The target was phosphoglycolate phosphatase from Pseudomonadota.

Target sequence: MLQTPDRLDPEVVIFDFDGVIIDSVPTKNGGFAILYGIDDAETEERMRQTIWRNGGLSRFKMLAILEREMFGRDPGPAEIDDLARRYAEIVDPRVPDCALIAGAETVLDRLDGTPCHLVSGTPHEVLMGTVRAKGLERHFRSITGSPNVKAEVFARIVAAGGHDPARSLAIGDSLTELEAARKAGMAFVGVVSEGLPNPFPPDVTVVGDLHGLAQRL

Starting minibinder sequence: MTVRFDSHPDPDELRAQARELLRARGLSSLSRQVMITVYVDNDDDPDSPTYSLRLDIFPDDER

The predicted pose of the binder on its target:
């Protein structure tokens, strides 16, 4: 049916955190330049493009990509753990100070009575600390941190709740979340904040902030 | 391996139990081998939720 495609009535909603609920992407992306001591414009731009192409991955996977693509290195597990620890020292204290994405509380309040879940590329301890500091814990039935394979977690959430995947909705700001939603058979809405490039193909519904999502509920 | 911790009104108690198990294995909650999910159950009383915790520990070469 040519249903009103701008109206959504999902059985379950799964949110990414960074760039979807909290306006933390500039802080987290800037942390990689700080970690590596990047201060020249050309290298910083290469790094920004690499990060953008790989958005939504865990910091562990992103560090491995940056090591290989920026520096020609192939670090082992222990080296990645050390890089992630140093990155965490730079970034994680700053994330709780980031503002919510506009409309985040409106959407979560409007979805009262609909199961909501949070699945993030941020390690659990950091994720929970920020969720609690922002007063958002009550909105989510489950909160999963990194490392995770998002498609597997999405499928687990949908199955555990007995939901129809086609009536399950994922909200993300990157191709990683889109690919995971598609693999799990879920609907998807992308968040593309003002001033950031739109990574999504033209067939993906996008909103500029969560007020736009609220209008569709 | 997957470990599940019983429902509890204080999620910090569950996280403390998870940290102790991880410490015994030489791991921390920030390790790439460690995934934590916290479940929140407030269906009965939104002002008094209970929590449970799922801890997944992956082999060193899988993540």
């Amino acid at each position: 049916m040519l249903q009103t495609p701008d109206r959504l009535d999902p059985e379950v909603v799964i949110f990414d955190f960074d760039g979807v609920i909290i306006d933390s992407v500039p802080t987290k992306n800037g942390g990689f330049a700080i970690l590596y001591g990047i201060d020249d414009a050309e290298t910083e731009e290469r790094m920004r493009q690499t990060i953008w192409r790989n958005g939504g991955l865990s910091r562990f996977k992103m560090l491995a990509i940056l090591e290989r693509e920026m520096f020609g290195r192939d670090p082992g597990p222990a080296e990645i753990d050390d890089l992630a620890r140093r990155y965490a020292e730079i970034v994680d204290p700053r994330v709780p100070d980031c503002a919510l994405i506009a409309g985040a509380e409106t959407v979560l309040d409007r979805l009262d009575g609909t199961p909501c879940h949070l699945v993030s590329g941020t390690p659990h301890e950091v994720l929970m600390g920020t969720v609690r500091a922002k007063g958002l814990e009550r909105h989510f039935r489950s909160i999963t941190g990194s490392p995770n394979v998002k498609a597997e977690v999405f499928a687990r959430i949908v199955a555990a709740g007995g939901h129809d995947p086609a009536r399950s909705l994922a909200i993300g700001d990157s191709l990683t979340e889109l690919e995971a939603a598609r693999k799990a058979g879920m609907a998807f809405v992308g968040v593309v904040s003002e001033g950031l490039p739109n990574p999504f193909p033209p067939d993906v519904t996008v909103v500029g902030d969560l007020h736009g999502l609220a209008q569709r509920l | 391996m997957t470990v599940r911790f019983d429902s509890h009104p204080d999620p910090d108690e569950l996280r403390a139990q998870a940290r102790e198990l991880l410490r015994a294995r030489g791991l921390s909650s920030l390790s790439r081998q460690v995934m934590i999910t916290v479940y929140v159950d407030n269906d009965d009383d939104p002002d008094s939720p209970t929590y449970s915790l799922r801890l997944d520990i992956f082999p060193d070469d899988e993540r």

All structures and changes in binding described here were computed, not measured.

## Mutant 1

On this prediction, p.Arg15Ile with p.Asp60Trp made binding stronger. In the binder's first helix, Arg15 had stood near the like charge of target Arg132, whereas Ile15 rested against target Glu125 and Met128. Loop residue Asp60 had grazed target Pro77, and Trp60 found no lasting partner. Trading repulsion for packing was a plausible cause, although the edits were not separated. This mutant became the template, the best design so far and the basis for further edits.

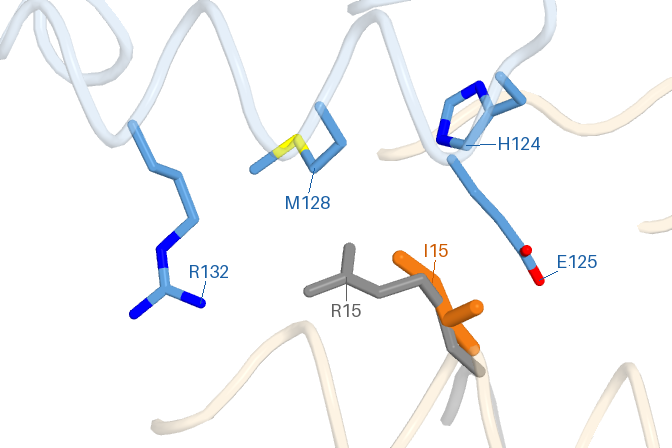
The p.Arg15Ile edit, with the old side chain in gray, the new one in orange, and target Glu125, Met128 and Arg132 in blue. These views use one predicted model apiece and draw its polar contacts as dashes; only those that persist from model to model count as bonds in the text.

## Mutant 2

For p.Val34Arg with p.Thr37Leu, the computed verdict was strongly detrimental. In the binder's second strand, Val34 had brushed target Pro147, and Thr37 had hydrogen-bonded to target Thr144 and Arg156. The mutant could not be placed reliably on the target. Leucine's lack of a hydroxyl may have mattered, as may the bulk and charge of arginine. The template was retained.

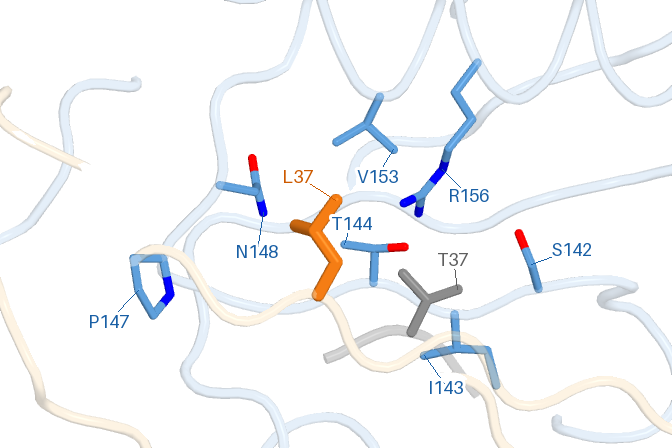
The p.Thr37Leu edit, laid onto the template's pose, near target Thr144, Val153 and Arg156.

## Mutant 3

Where p.Thr37Ala was made, the binder's predicted affinity slipped. Alanine still lay against target Thr144 but could not reproduce threonine's hydrogen bonds to that residue and to target Arg156. This single edit suggested that a small nonpolar contact was not enough at this strand position, and the template kept Thr37.

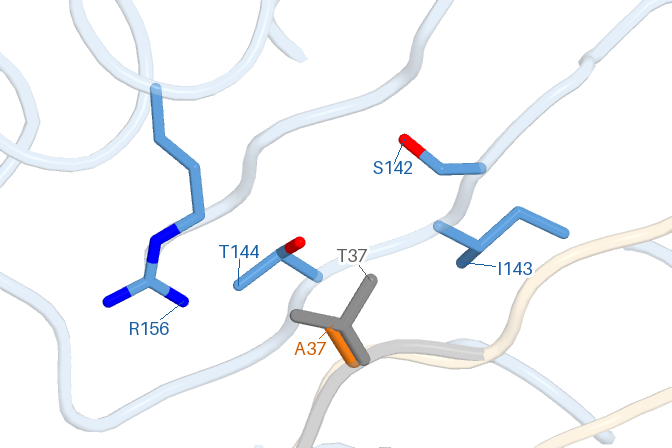
The p.Thr37Ala edit beside target Thr144 and Arg156.

## Mutant 4

With p.Ile36Pro and p.Arg54Asp on the binder, modelled binding was far down against the template. Pro36 preserved isoleucine's contact with target His124, but proline lacks an amide hydrogen and may have distorted the second strand where it paired with target Gly145. Consistent with this, binder Met35 lost its packing against target Thr144, and binder Thr37 its bond to target Arg156. In the third strand, Arg54 had leaned on that same arginine, while Asp54 made no stable contact despite its complementary charge. Both edits were dropped.

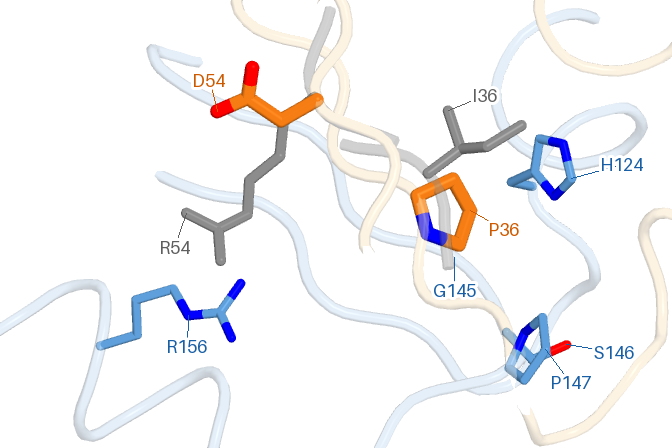
The p.Ile36Pro and p.Arg54Asp edits with target His124, Gly145 and Arg156.

## Mutant 5

The p.Asp12Gln edit was predicted to make binding stronger. In the binder's first helix, Asp12 had formed a salt bridge with target Arg132; Gln12 instead hydrogen-bonded to the backbone of target Glu125. The longer, neutral amide may have been easier to withdraw from water, but the contacts alone did not explain why this exchange was favorable. The mutant became the template.

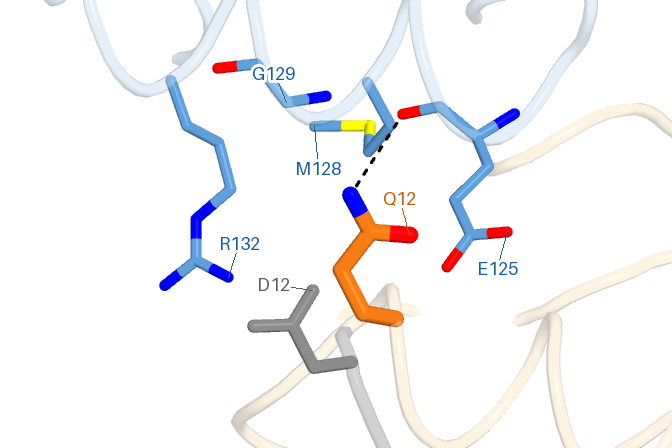
The p.Asp12Gln edit near target Glu125 and Arg132.

## Mutant 6

The mutant carrying p.Val38Leu and p.Val40Arg was assessed, and the predicted verdict was beneficial. Both second-strand positions kept their backbone hydrogen bonds, to target Ile143 and Arg141 respectively. Leu38 lacked valine's packing against target Met128 in this model, while Arg40 reached target Arg138, lying against it and bonding to its backbone.

Elsewhere, binder Ser29 engaged target Glu125 and binder Arg32 met target Phe60, while binder Asp10 and Pro11 lost their hold around target Arg132. The reach and hydrogen-bond donors of Arg40 offered one explanation, though neither edit was tested alone. Both entered the template.

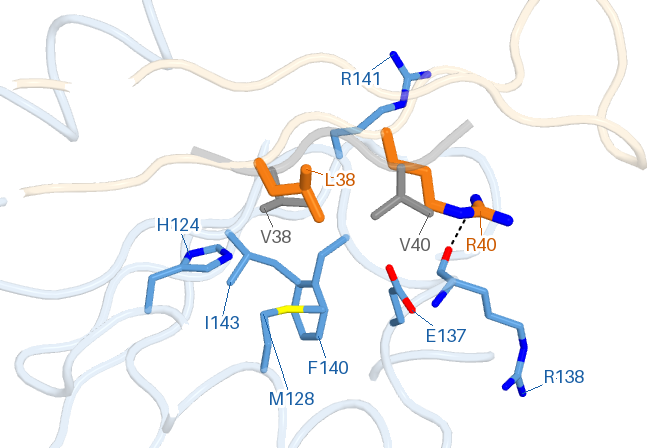
The p.Val38Leu and p.Val40Arg edits with target Met128, Arg138, Arg141 and Ile143.

## Mutant 7

Where p.Gln12Asp and p.Trp60Asp were made together, expected affinity climbed. Both restored starting residues. In the template, Gln12 now only skimmed target Arg132, and Asp12 recovered the salt bridge. Trp60 had settled against target Pro77, which Asp60 hardly reached. Since glutamine had been preferred in mutant 5, either the intervening edits had changed that preference or removing tryptophan supplied the gain. Both reversions were carried forward.

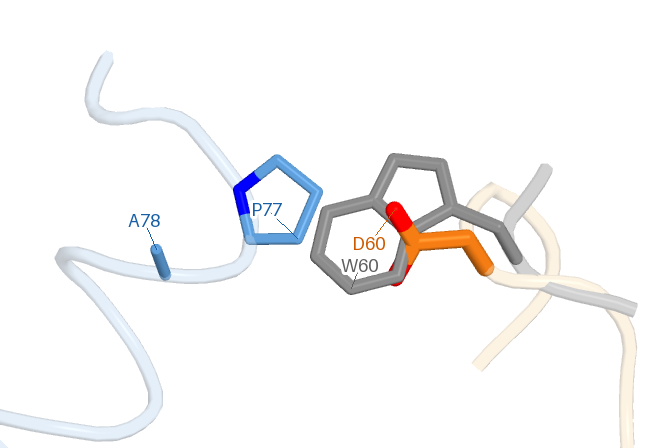
The p.Trp60Asp edit beside target Pro77 and Ala78.

## Mutant 8

With p.His8Ser and p.Leu30His on the binder, computed binding was about level with the template. Neither histidine nor serine at loop position 8 held on to the target. At loop position 30, both residues made only glancing contact with target Phe60, Pro123 and Val126. Little seemed to be gained or lost at these loosely engaged sites, and the template stayed unchanged.

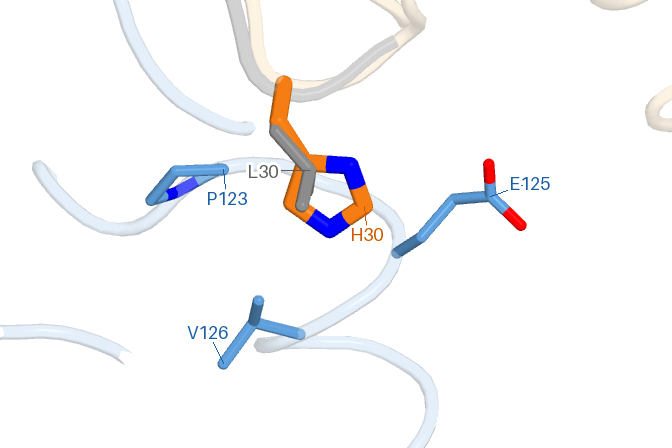
The p.Leu30His edit near target Pro123, Glu125 and Val126.

## Mutant 9

On this prediction, p.Leu38Lys with p.Arg40Asp made binding much weaker. In the template, binder Leu38 now rested on target Met128, and binder Arg40 held target Arg138. No dependable bound arrangement emerged for the mutant. Lysine presumably brought charge into a nonpolar contact, while aspartate lacked arginine's length and donor groups, but their shares of the loss were unknown. Neither edit was kept.

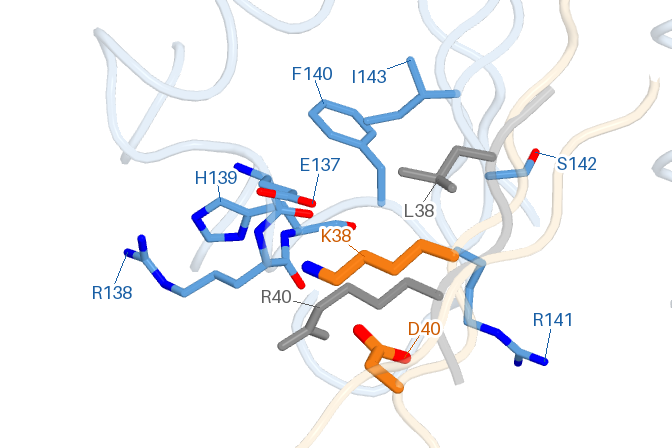
The p.Leu38Lys and p.Arg40Asp edits, laid onto the template's pose, near target Arg138, Arg141 and Ile143.

## Mutant 10

For p.Ser29Ala with p.Arg54Ile, the modelled verdict was detrimental. Loop residue Ser29 had packed against and hydrogen-bonded to target Glu125, which alanine, lacking the hydroxyl, scarcely touched. Ile54 gave up arginine's contact with target Arg156. Binder Asp56 gained a salt bridge to Arg156 and binder Leu30 settled on target Pro123, but these apparently did not compensate. The template was retained.

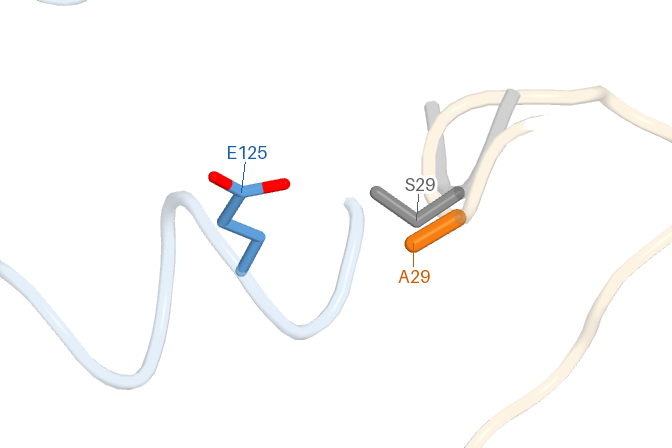
The p.Ser29Ala edit beside target Glu125.

## Mutant 11

Where p.Thr37His was made, predicted affinity fell steeply. Like threonine in the template, histidine packed against and hydrogen-bonded to target Thr144, and binder Leu38 even gained contact with target His124. The contacts therefore did not account for the loss. Together with the alanine and leucine mutants, the result suggested a need for threonine's combination of compact shape, hydroxyl and strand preference. Thr37 stayed.

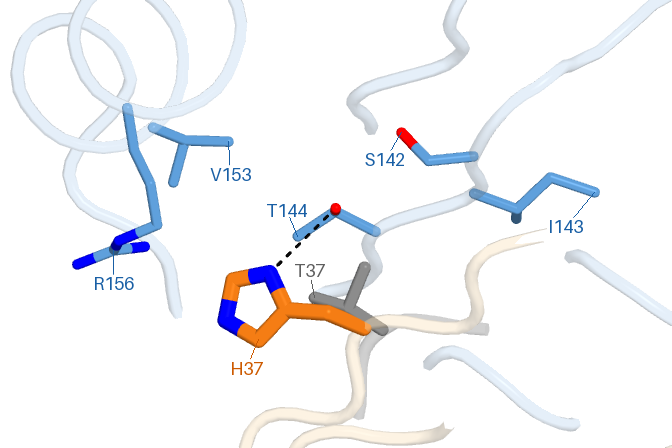
The p.Thr37His edit among target Thr144, Val153 and Arg156.

## Mutant 12

With p.Arg40Glu on the binder, computed binding was down against the template. Glu40 preserved the backbone pairing with target Arg141 but lost both the packing and the hydrogen bond at target Arg138. Binder Phe58 also left target Pro147, although binder Leu30 and Met35 gained contacts with target Pro123 and Val153. This single edit supported a role for the arginine side chain, probably because glutamate could not donate a bond to the target backbone. Arg40 was kept.

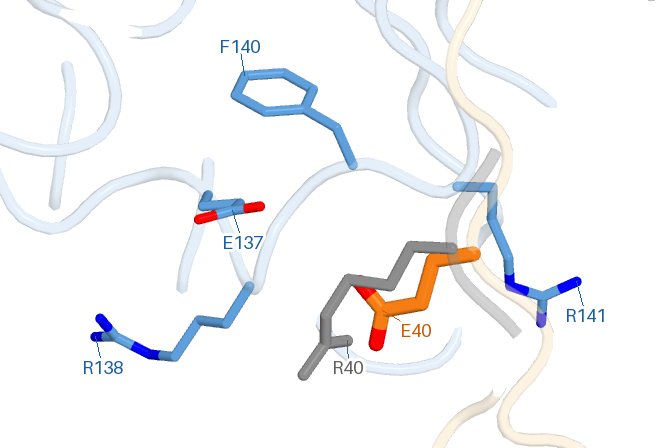
The p.Arg40Glu edit near target Glu137, Arg138 and Arg141.

## Mutant 13

The pair p.Ser31Arg and p.Phe58Lys was predicted to make binding weaker. Loop residue Ser31 had lightly touched target Phe60 and Pro147, and arginine added only a faint contact with target Asp81, without a salt bridge. In another binder loop, Phe58 had lain against target Pro147, whereas Lys58 had no consistent partner. Aromatic rings pack well on proline, so that loss was a likely, though unisolated, cause. Both edits were set aside.

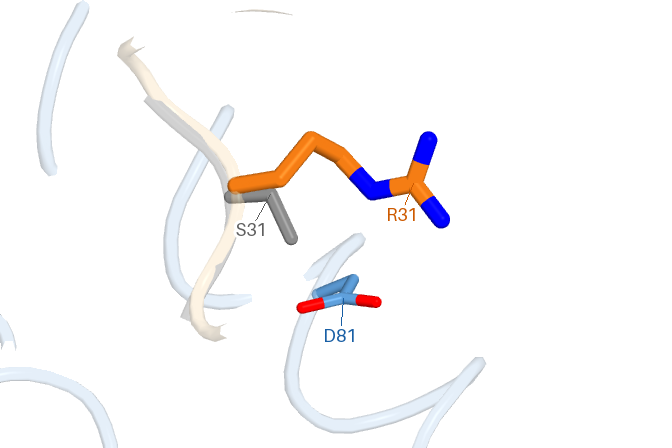
The p.Ser31Arg edit beside target Asp81.

## Mutant 14

The mutant carrying p.Ser31Leu and p.Asp60Met was assessed, and the computed verdict was detrimental. Leu31 merely brushed target Phe60, Asp81 and Pro147, while Met60 packed against target Pro77 more fully than aspartate had. These contacts gave no clear reason for the decline, although leaving nonpolar side chains partly exposed on loops may have carried a cost. The template stayed unchanged.

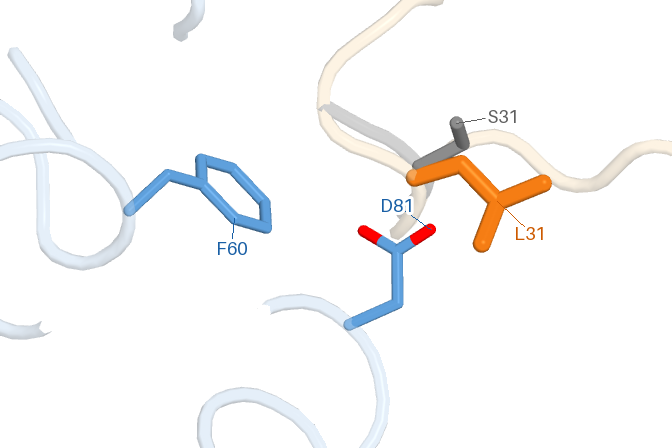
The p.Ser31Leu edit near target Phe60 and Asp81.

## Mutant 15

Where p.Ile15Lys and p.Val34Met were made, expected affinity dropped sharply. Ile15 had sat lightly against target His124 and Glu125, whereas Lys15 returned a positive charge to the neighborhood of target Arg132. Met34, like valine, only grazed target Ser146 and Pro147. Among other shifts, binder Phe58 lost target Pro147 and binder Asp56 gained a salt bridge to target Arg156. Repulsion at position 15 fitted mutant 1 as well, but a cost from methionine could not be excluded. Neither edit was kept.

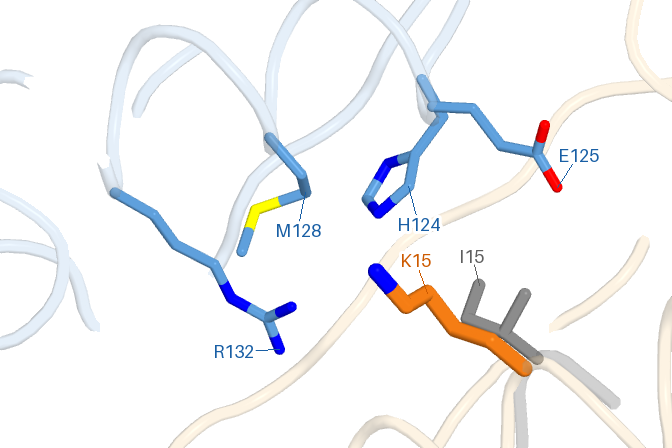
The p.Ile15Lys edit with target His124, Glu125 and Arg132.

## Mutant 16

With p.Asp12Trp and p.Leu30Lys on the binder, modelled binding was far below that of the template. Trp12 exchanged the salt bridge to target Arg132 for packing against target Met128, Gly129 and Arg132. Lys30, replacing a loosely engaged leucine, formed a salt bridge with target Asp92 and rested on target Pro123, while binder Tyr51 gained a hydrogen bond to target Glu137. The added contacts left so large a loss unexplained, though tryptophan's bulk or partial burial of lysine might have contributed. The template was retained.

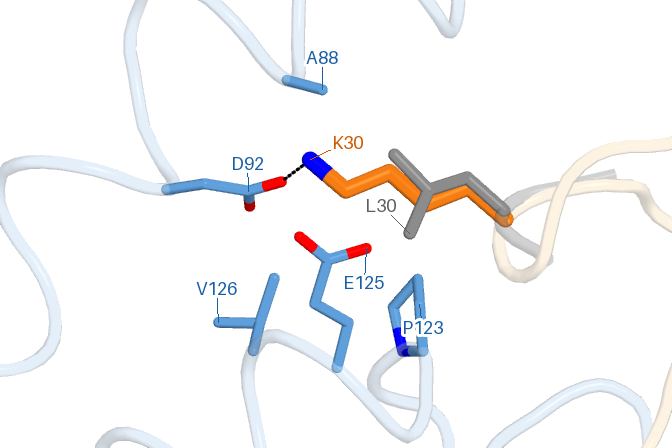
The p.Leu30Lys edit near target Asp92, Pro123 and Val126.

## The final design

Mutant 7 was the best design overall. It differed from the start by p.Arg15Ile, p.Val38Leu and p.Val40Arg, and was predicted to bind far better, with a confidently modelled interface.

Final sequence: MTVRFDSHPDPDELIAQARELLRARGLSSLSRQVMITLYRDNDDDPDSPTYSLRLDIFPDDER

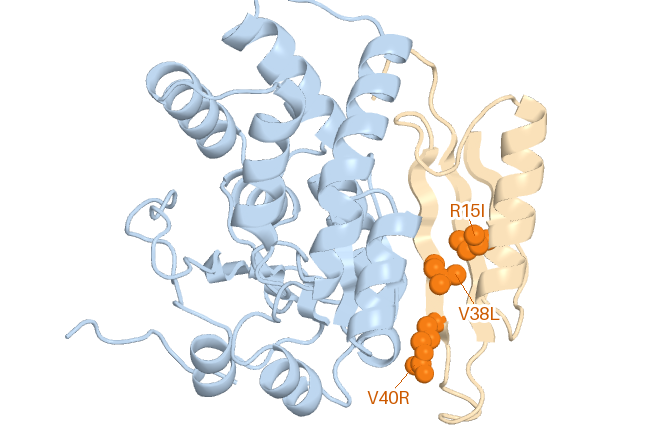
The whole final complex, with the target in pale blue, the binder in pale orange, and the side chains that differ from the start as orange spheres.

## What the predictions favored

The predictions favored a binder whose second strand paired, through the backbone of positions 36, 38 and 40, with target Gly145, Ile143 and Arg141. Along that strand, nonpolar Met35, Ile36 and Leu38 covered target Pro147, His124 and Met128. The clearest side-chain preferences were for a compact, hydrogen-bonding threonine at 37, facing target Thr144, and a long hydrogen-bond donor, arginine, at 40, reaching target Arg138.

Around the strand, the favored binder had an uncharged isoleucine at 15, a serine hydroxyl at 29 for target Glu125, and an aromatic ring at 58 for target Pro147, although the evidence for these came from paired edits. Binder Asp12 and Arg19 formed salt bridges with target Arg132 and Glu125, with glutamine at 12 also doing well in an earlier template. Binder Arg32 lay against target Phe60 and Pro77, and binder Arg54 against target Arg156 despite their like charges.

The predictions disfavored replacing binder Thr37 or placing an acid at 40. Less certainly, because the edits came in pairs, they argued against proline in the pairing strand, positive charge at 15 or 38, tryptophan at 12, and larger residues at 31 or 34. Added contacts alone were an unreliable guide to stronger predicted binding.